The target is a family 1 glycosyl transferase from Burkholderiaceae, possibly a single domain of it.

Target sequence: MLQLGRLVPRKGIDTVIDALARMPRDPQRPTHLYIVGGSQATPDPARDPELARLAGLAHELGIANRVTFVGRRDRDTLHLYYSAADVFVTTPWYEPFGITPVEAMACATPVIGSHVGGIRTTVDDGTTGYLVPPRDPAALAARLVQLRAQPDLCAALGRAGYLRAHRFYTWKGVADRLVDIYRDVARPRSAGASAGADRRTPVSITSGALAHRRENA

Starting binder sequence: SEEERIKRILKEFKEAALALLMLAAPELEDEEDIEAAERLFMILQEIETVEEAREQLEEMKEIVEESGLEDVEQARIVIEFLERFVESV

Computed backbone of the complex, before any changes:
């Protein structure tokens, strides 16, 4: 399973480590946690207090051999990590945007996320992944055990996530939806007022920008 | 009905606006502008009715006007659409 992001307390990586420790061991289906991120490409606990804290937690829980701190990776290689993972896990207690769930979904990787902020919007609970309470390692562990037991469910969640990411979270998808919304708003107004769809869509929704964003979808 | 149409438009706008802010956020360089975009996103996410949209519009405009988001076209589009929408209903 994969966790990706800055190594800061609000990301709840300790909840993911605790959840791994709570999972029953299965020698036929071993579970390993890869943590991608941090300030350094090579992990250095002496230079990263949160890394040191999380590594200490994994040691205290007797699971240090099932947790790998990968270090920081370049954005152009992250898709390899998402695609290689059986599940992407993110359980912050504060997350405004929730970009990493969408990145995992775009790679057809199932997501277990906390029910907070932007993750509530990006993950469709029961369809593209699962939402669990933040700071609830027992709830997270239960979903991880379920997915470990059901490869067909993992594949179905991954396929649904891919379709959702493409439809709702691309420049083409957003641009197409905004055009439709502007048309709907313009229609209810009295004749002659309005409307100014061209005035409201000047730079980022010009046909040129839309064409560039659509070229490789 | 007109009520059903308005609810549908608000839902579609909210989803598109949240996605627009999410796609624009990685291009922001200033920490204060990132924080402003985060505040804007969180307010927008909690809007469920036209009345809530009207109540929050002034704060959303202040967040944009008092930050570098005033220079971010995607943030301006969100505010301009919301203003037009709440005026039309």
């Amino acid at each position: 399973m994969l966790q990706l992001g800055r190594l800061v307390p609000r990301k709840g990586i300790d909840t993911v480590i605790d959840a791994l420790a709570r999972m029953p061991r299965d020698p036929q289906r071993p579970t390993h946690l890869y943590i991608v991120g941090g300030s350094q490409a090579t992990p250095d606990p002496a230079r990263d207090p949160e890394l040191a804290r999380l590594a200490g937690l994994a040691h205290e829980l007797g699971i240090a051999n099932r947790v790998t701190f990968v270090g920081r990776r370049d954005r152009d290689t992250l898709h390899l990590y998402y695609s290689a993972a059986d599940v992407f896990v993110t359980t912050p207690w504060y997350e405004p945007f929730g970009i990493t769930p969408v990145e995992a979904m775009a790679c057809a990787t199932p997501v277990i996320g906390s029910h907070v902020g932007g993750i509530r919007t990006t993950v469709d609970d029961g369809t593209t992944g699962y939402l669990v309470p933040p700071r609830d390692p027992a709830a997270l562990a239960a979903r991880l055990v379920q997915l470990r037991a059901q490869p067909d469910l993992c594949a179905a969640l991954g396929r649904a996530g891919y379709l959702r990411a493409h439809r709702f979270y691309t420049w083409k998808g957003v641009a197409d939806r905004l055009v439709d919304i502007y048309r709907d708003v313009a229609r209810p107004r009295s004749a002659g007022a309005s409307a100014g769809a061209d005035r409201r869509t000047p730079v980022s929704i010009t046909s040129g920008a839309l064409a560039h964003r659509r070229e490789n979808a | 009905s007109e009520e059903e149409r308005i609810k549908r438009i608000l839902k579609e706008f909210k989803e598109a606006a949240l996605a627009l802010l999410m796609l624009a956020a990685p291009e922001l360089e200033d920490e204060e502008d990132i924080e402003a975009a985060e505040r804007l996103f969180m307010i927008l996410q909690e809007i469920e009715t036209v009345e809530e949209a009207r109540e929050q519009l002034e704060e959303m405009k202040e967040i944009v006007e008092e930050s570098g988001l005033e220079d971010v076209e995607q943030a301006r589009i969100v505010i301009e659409f919301l203003e037009r929408f709440v005026e039309s209903v």

Every structure and every effect of an edit described here is computed, not measured.

The first candidate makes two edits in binder helix 4: E to N at position 80 and S to A at position 88. E80 only grazes target R200, and S88 has no steady partner. Computed binding is essentially unchanged, so the starting design remains the current lead. N80 makes no lasting contact and A88 merely brushes target V185, which suggests that neither carries much load.

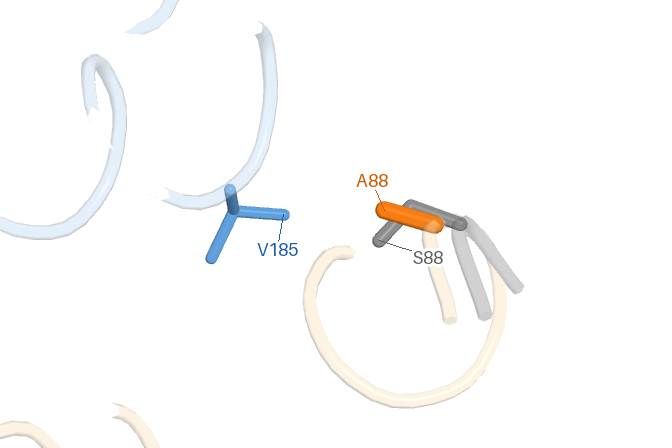
S to A at position 88 near target V185, with the old side chain in gray, the new one in orange and target residues in blue. Dashes in these pictures mark polar contacts in a single prediction; only those that persist from model to model count as bonds in the text.

Next come R to Y at position 8, F to E at position 13 and R to D at position 84. Binder R8 forms a salt bridge with target D184, and F13 grazes target I181. Binder R84 hydrogen-bonds to target S194 and lies against the like-charged R200. This candidate ranks far lower and is dropped. It has no reliable predicted pose, so its contacts cannot be read. Losing a salt bridge and putting acids near a hydrophobic surface could both hurt, but the edits cannot be separated.

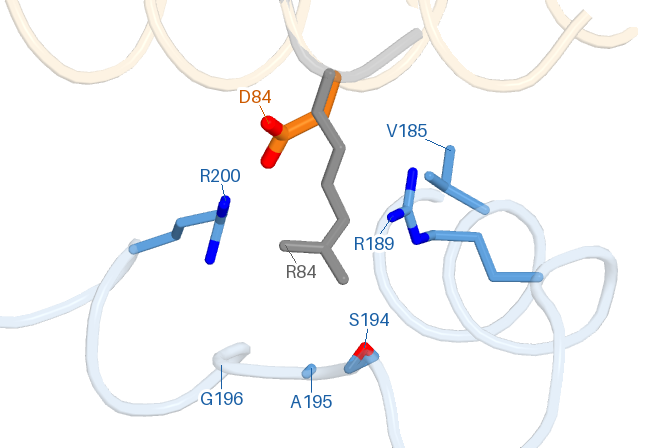
R to D at position 84, with target residues including V185, S194 and R200.

A single edit follows, R to F at position 84, replacing the arginine that sits by target S194 and R200. Predicted affinity increases, and this candidate becomes the current lead. F84 rests against target Y182 and V185. The likely gain is that an aromatic ring covers a hydrophobic patch while a pairing of two positive charges disappears. That apparently outweighs the loss of the S194 hydrogen bond and of a salt bridge between binder E46 and target R120.

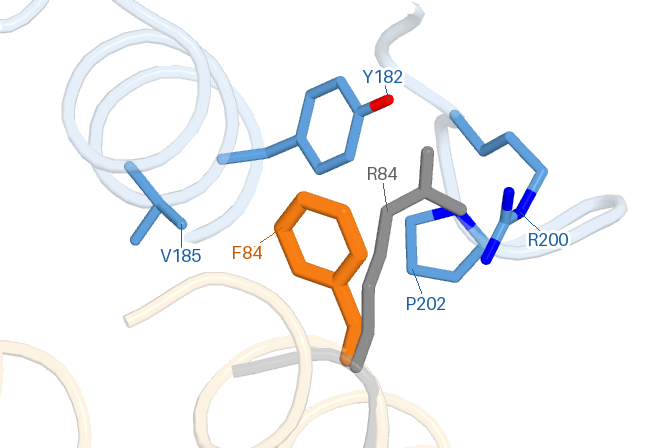
R to F at position 84, with target Y182, V185, R200 and P202.

One helical turn away, the edit is F to I at position 81, where the ring touches target L178, I181, Y182 and I205. The ranking hardly moves, and F81 stays. I81 keeps L178 and I205, while binder F13 picks up target Y182. A smaller hydrophobic residue seems adequate here, perhaps because its neighbor covers part of the gap.

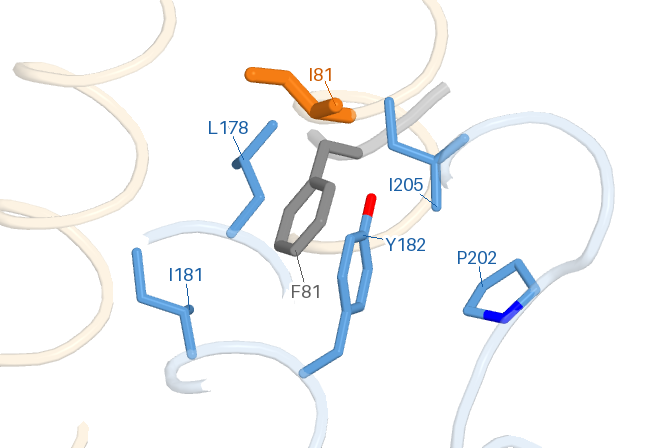
F to I at position 81, with target L178, I181, Y182, P202 and I205.

The next candidate combines F to M at position 41, E to P at position 73 and Q to D at position 74. Binder F41, in helix 2, lies against target P96, F97 and G118. In helix 4, E73 skims target G208 and H212, and Q74 leans on target W171. Predicted affinity holds level, and none of the edits is kept. M41 retains only F97, P73 grazes target A209, and D74 stays on W171 while adding a salt bridge to target R213. Lost packing and new charge pairing may cancel.

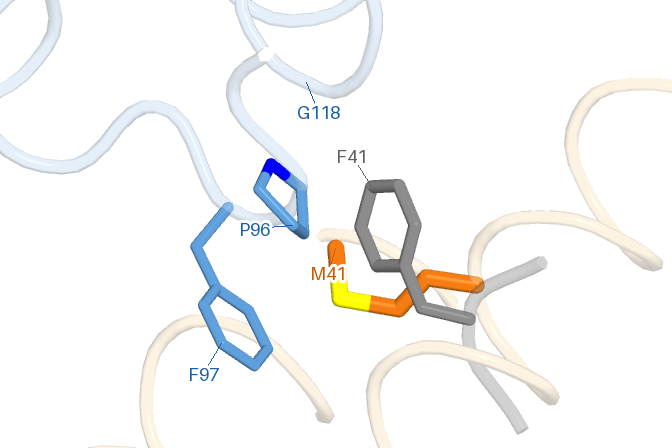
F to M at position 41, with target P96, F97 and G118.

At the start of helix 1, the edit is E to W at position 2. The glutamate lies along target R189 and forms a salt bridge with it. The candidate ranks alongside the current lead, which is retained. W2 still rests on R189, and binder R5 gains contacts with target R187 and P188. These may make up for the lost charge pair.

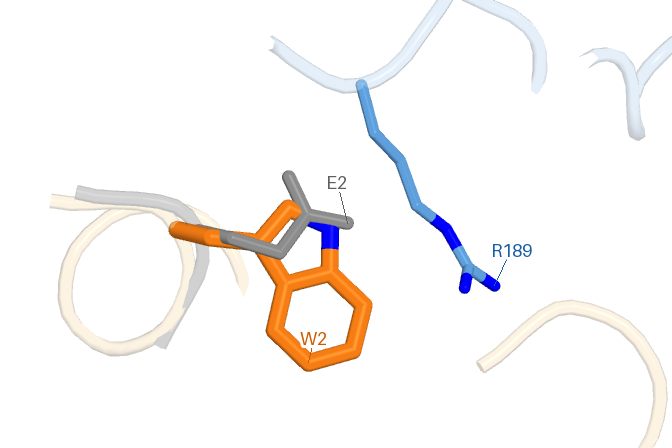
E to W at position 2, with target R189.

A to T at position 19 is then paired with F to D at position 84. Binder A19 touches target Y169, and F84 covers target Y182 and V185. Computed binding goes down, and both edits are discarded. T19 keeps Y169 and adds target V174, whereas D84 hardly reaches Y182. Swapping a ring for a short acid on a hydrophobic patch is the likelier cause, though the threonine could contribute.

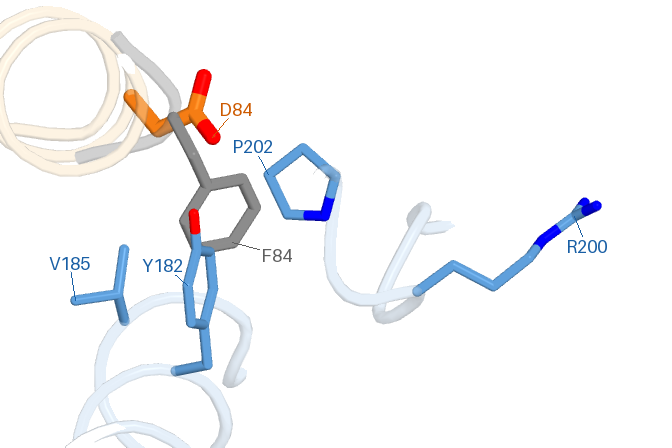
F to D at position 84, with target Y182, V185, R200 and P202.

Now the edit is E to L at position 12, in helix 1. This glutamate both pairs with target R177 and lies against target I181. The candidate is predicted to bind more weakly, so E12 stays. Leucine preserves the I181 contact but cannot form the salt bridge. Since this edit is made alone, it suggests that the charge matters here and that hydrophobic contact does not replace it.

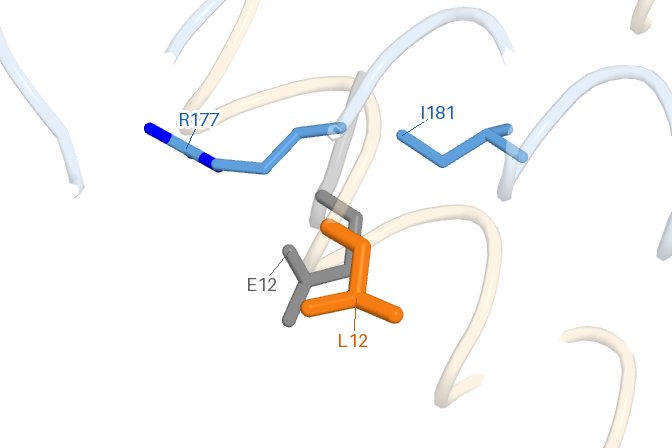
E to L at position 12, with target R177 and I181.

Another candidate carries R to H at position 5. Binder R5 hydrogen-bonds to the backbone of target D184 and V185, close to the positive R189. There is no real change in computed binding, and the current lead stands. H5 also hydrogen-bonds to D184, so either polar side chain appears able to serve at this edge of the interface.

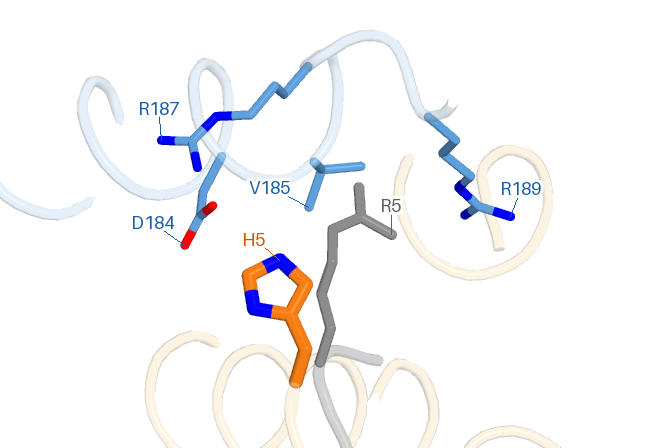
R to H at position 5, with target D184, V185, R187 and R189.

Three edits arrive together: M to I at position 22, M to E at position 42 and Q to E at position 74. Binder M22 touches target F97, T122 and Y169, M42 has no steady partner in the current lead, and Q74 leans on target W171. This candidate ranks higher and takes over with all three edits. I22 rests on Y169, E42 hydrogen-bonds to target Y94, and E74 remains on W171. The new bond might help, as might a less flexible side chain at position 22, but no edit can claim the gain alone.

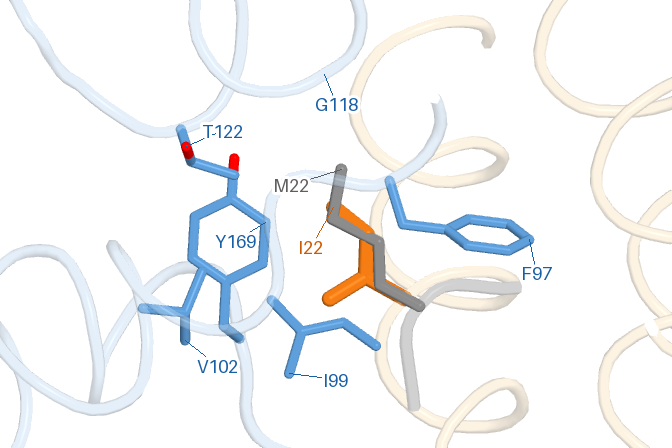
M to I at position 22, with target residues including F97, I99, T122 and Y169.

The following candidate has F to R at position 13, E to Q at position 42 and F to I at position 84. Beforehand, binder F13 grazes target I181, E42 bonds to target Y94, and F84 covers target Y182 and V185. Predicted affinity decreases sharply, and the current lead is unchanged. R13 lies against I181, Q42 barely reaches Y94, and I84 has no steady contact. Binder R5 and I9 also lose hold of target D184. Isoleucine may be too short to replace the ring, and a charge beside I181 may be costly, though their shares are unknown.

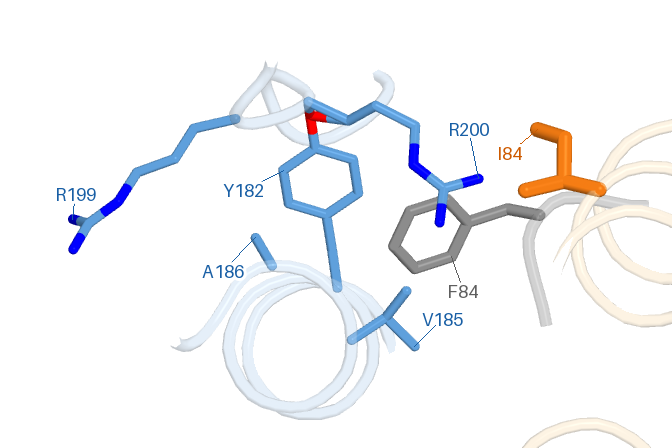
F to I at position 84, with target residues including Y182, V185 and R200.

Then come A to L at position 37, E to W at position 38 and F to M at position 81. Binder A37 touches target F97, E38 touches target P96 and F97, and F81 sits on target L178, Y182 and I205. The combination ranks lower and is set aside. L37 and W38 keep the old partners, and W38 hydrogen-bonds to target Y94, but binder E42 loses that bond and binder F41 slips off P96. M81 touches target P202 and I205, leaving L178 and Y182. Crowding in helix 2 or poorer packing at position 81 could explain the decline.

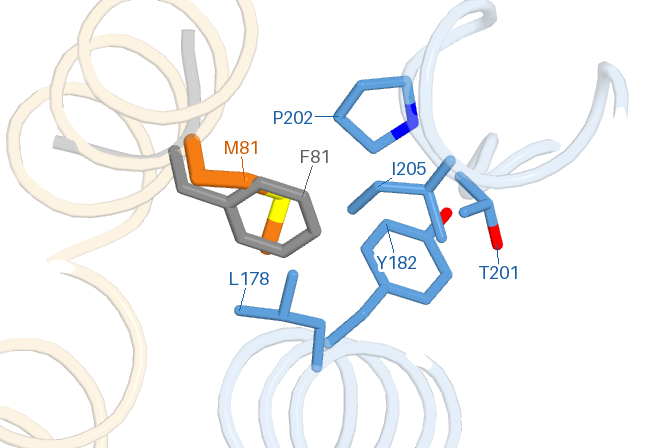
F to M at position 81, with target residues including L178, Y182, P202 and I205.

Back in helix 1, F to L at position 13 joins E to R at position 15. Binder F13 only skims target I181, while E15 forms a salt bridge with target R177. Computed binding goes up, making this the current lead. L13 settles against I181, and R15 lies on target F168 despite the nearby positive R164. Binder I77 and E80 also gain contacts around target V203 and S204. Better packing plausibly outweighs the lost salt bridge, though neither edit is tested alone.

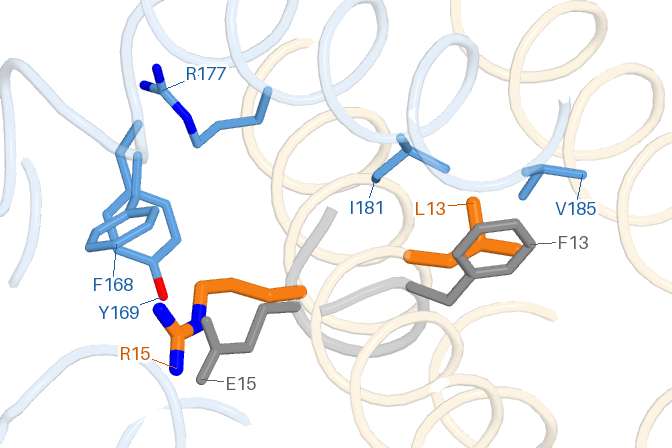
F to L at position 13 and E to R at position 15, with target residues including F168, R177 and I181.

The edit M to E at position 42 is now reversed, with E to M at position 42 removing the glutamate that bonds to target Y94. The candidate ranks about the same, and E42 is kept. M42 finds no steady partner, so the hydrogen bond seems dispensable. This hints that the earlier three-edit gain owes more to position 22 or 74.

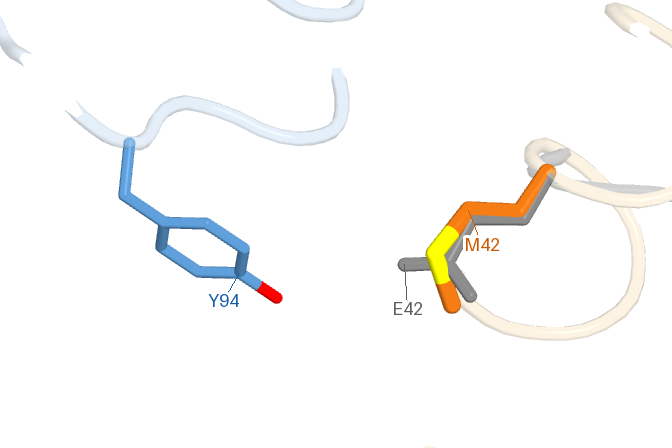
E to M at position 42, with target Y94.

Near the end of helix 4, the edit is E to D at position 87, where the glutamate barely reaches target R200. Predicted affinity stays put, and the edit is not adopted. D87 grazes target R199 instead, as might be expected of a peripheral position that contributes little.

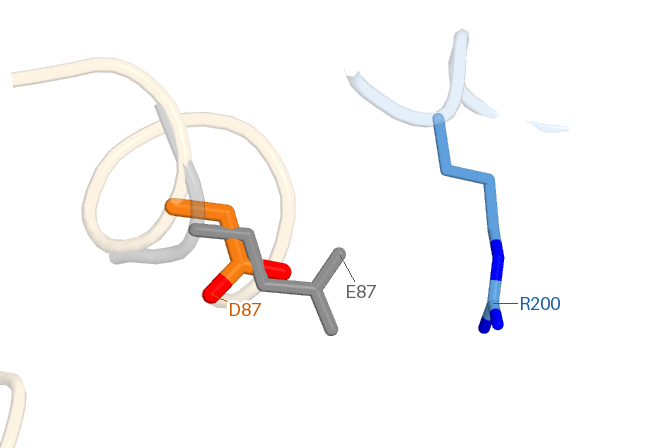
E to D at position 87, with target R200.

The best design overall is the current lead, carrying L13, R15, I22, E42, E74 and F84. It ranks far higher than the start, and its interface is confidently predicted.

Final binder sequence: SEEERIKRILKELKRAALALLILAAPELEDEEDIEAAERLFEILQEIETVEEAREQLEEMKEIVEESGLEDVEEARIVIEFLEFFVESV

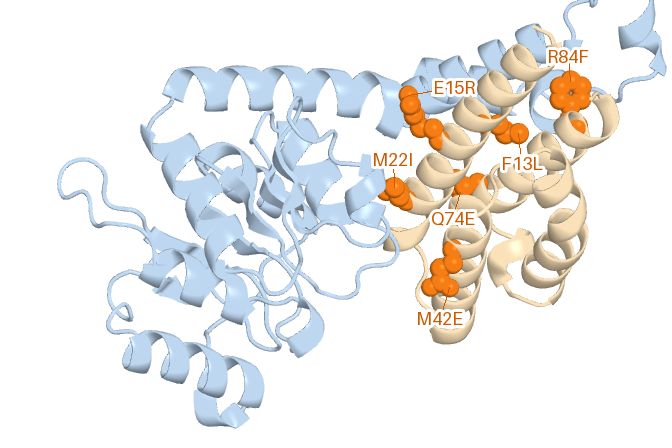
The final complex, with the target in pale blue, the binder in pale orange and the side chains that differ from the start as orange spheres.

The predictions favor a binder that covers the target's hydrophobic surface with well-fitted side chains. The clearest preference is for phenylalanine at binder position 84, over target Y182 and V185. Binder position 81 suits phenylalanine or isoleucine against target L178 and I205. Leucine at binder position 13 by target I181, arginine at 15 on target F168 and isoleucine at 22 near target F97, I99 and Y169 all belong to improving combinations. Binder A16, L20 and L23, never varied, extend this nonpolar surface across target W171, V174 and L178, while binder F41 covers target P96 and F97.

Among polar residues, the predictions favor keeping glutamate at binder position 12, although its salt bridge to target R177 is not evident in the final model. Binder positions 2, 5, 42 and 87 tolerate the substitutions tried. They weigh against leucine at binder position 12 and a charged or smaller residue at 84. With less certainty, since these edits come in groups, they also disfavor a charge at binder position 13 and added bulk at 37 and 38.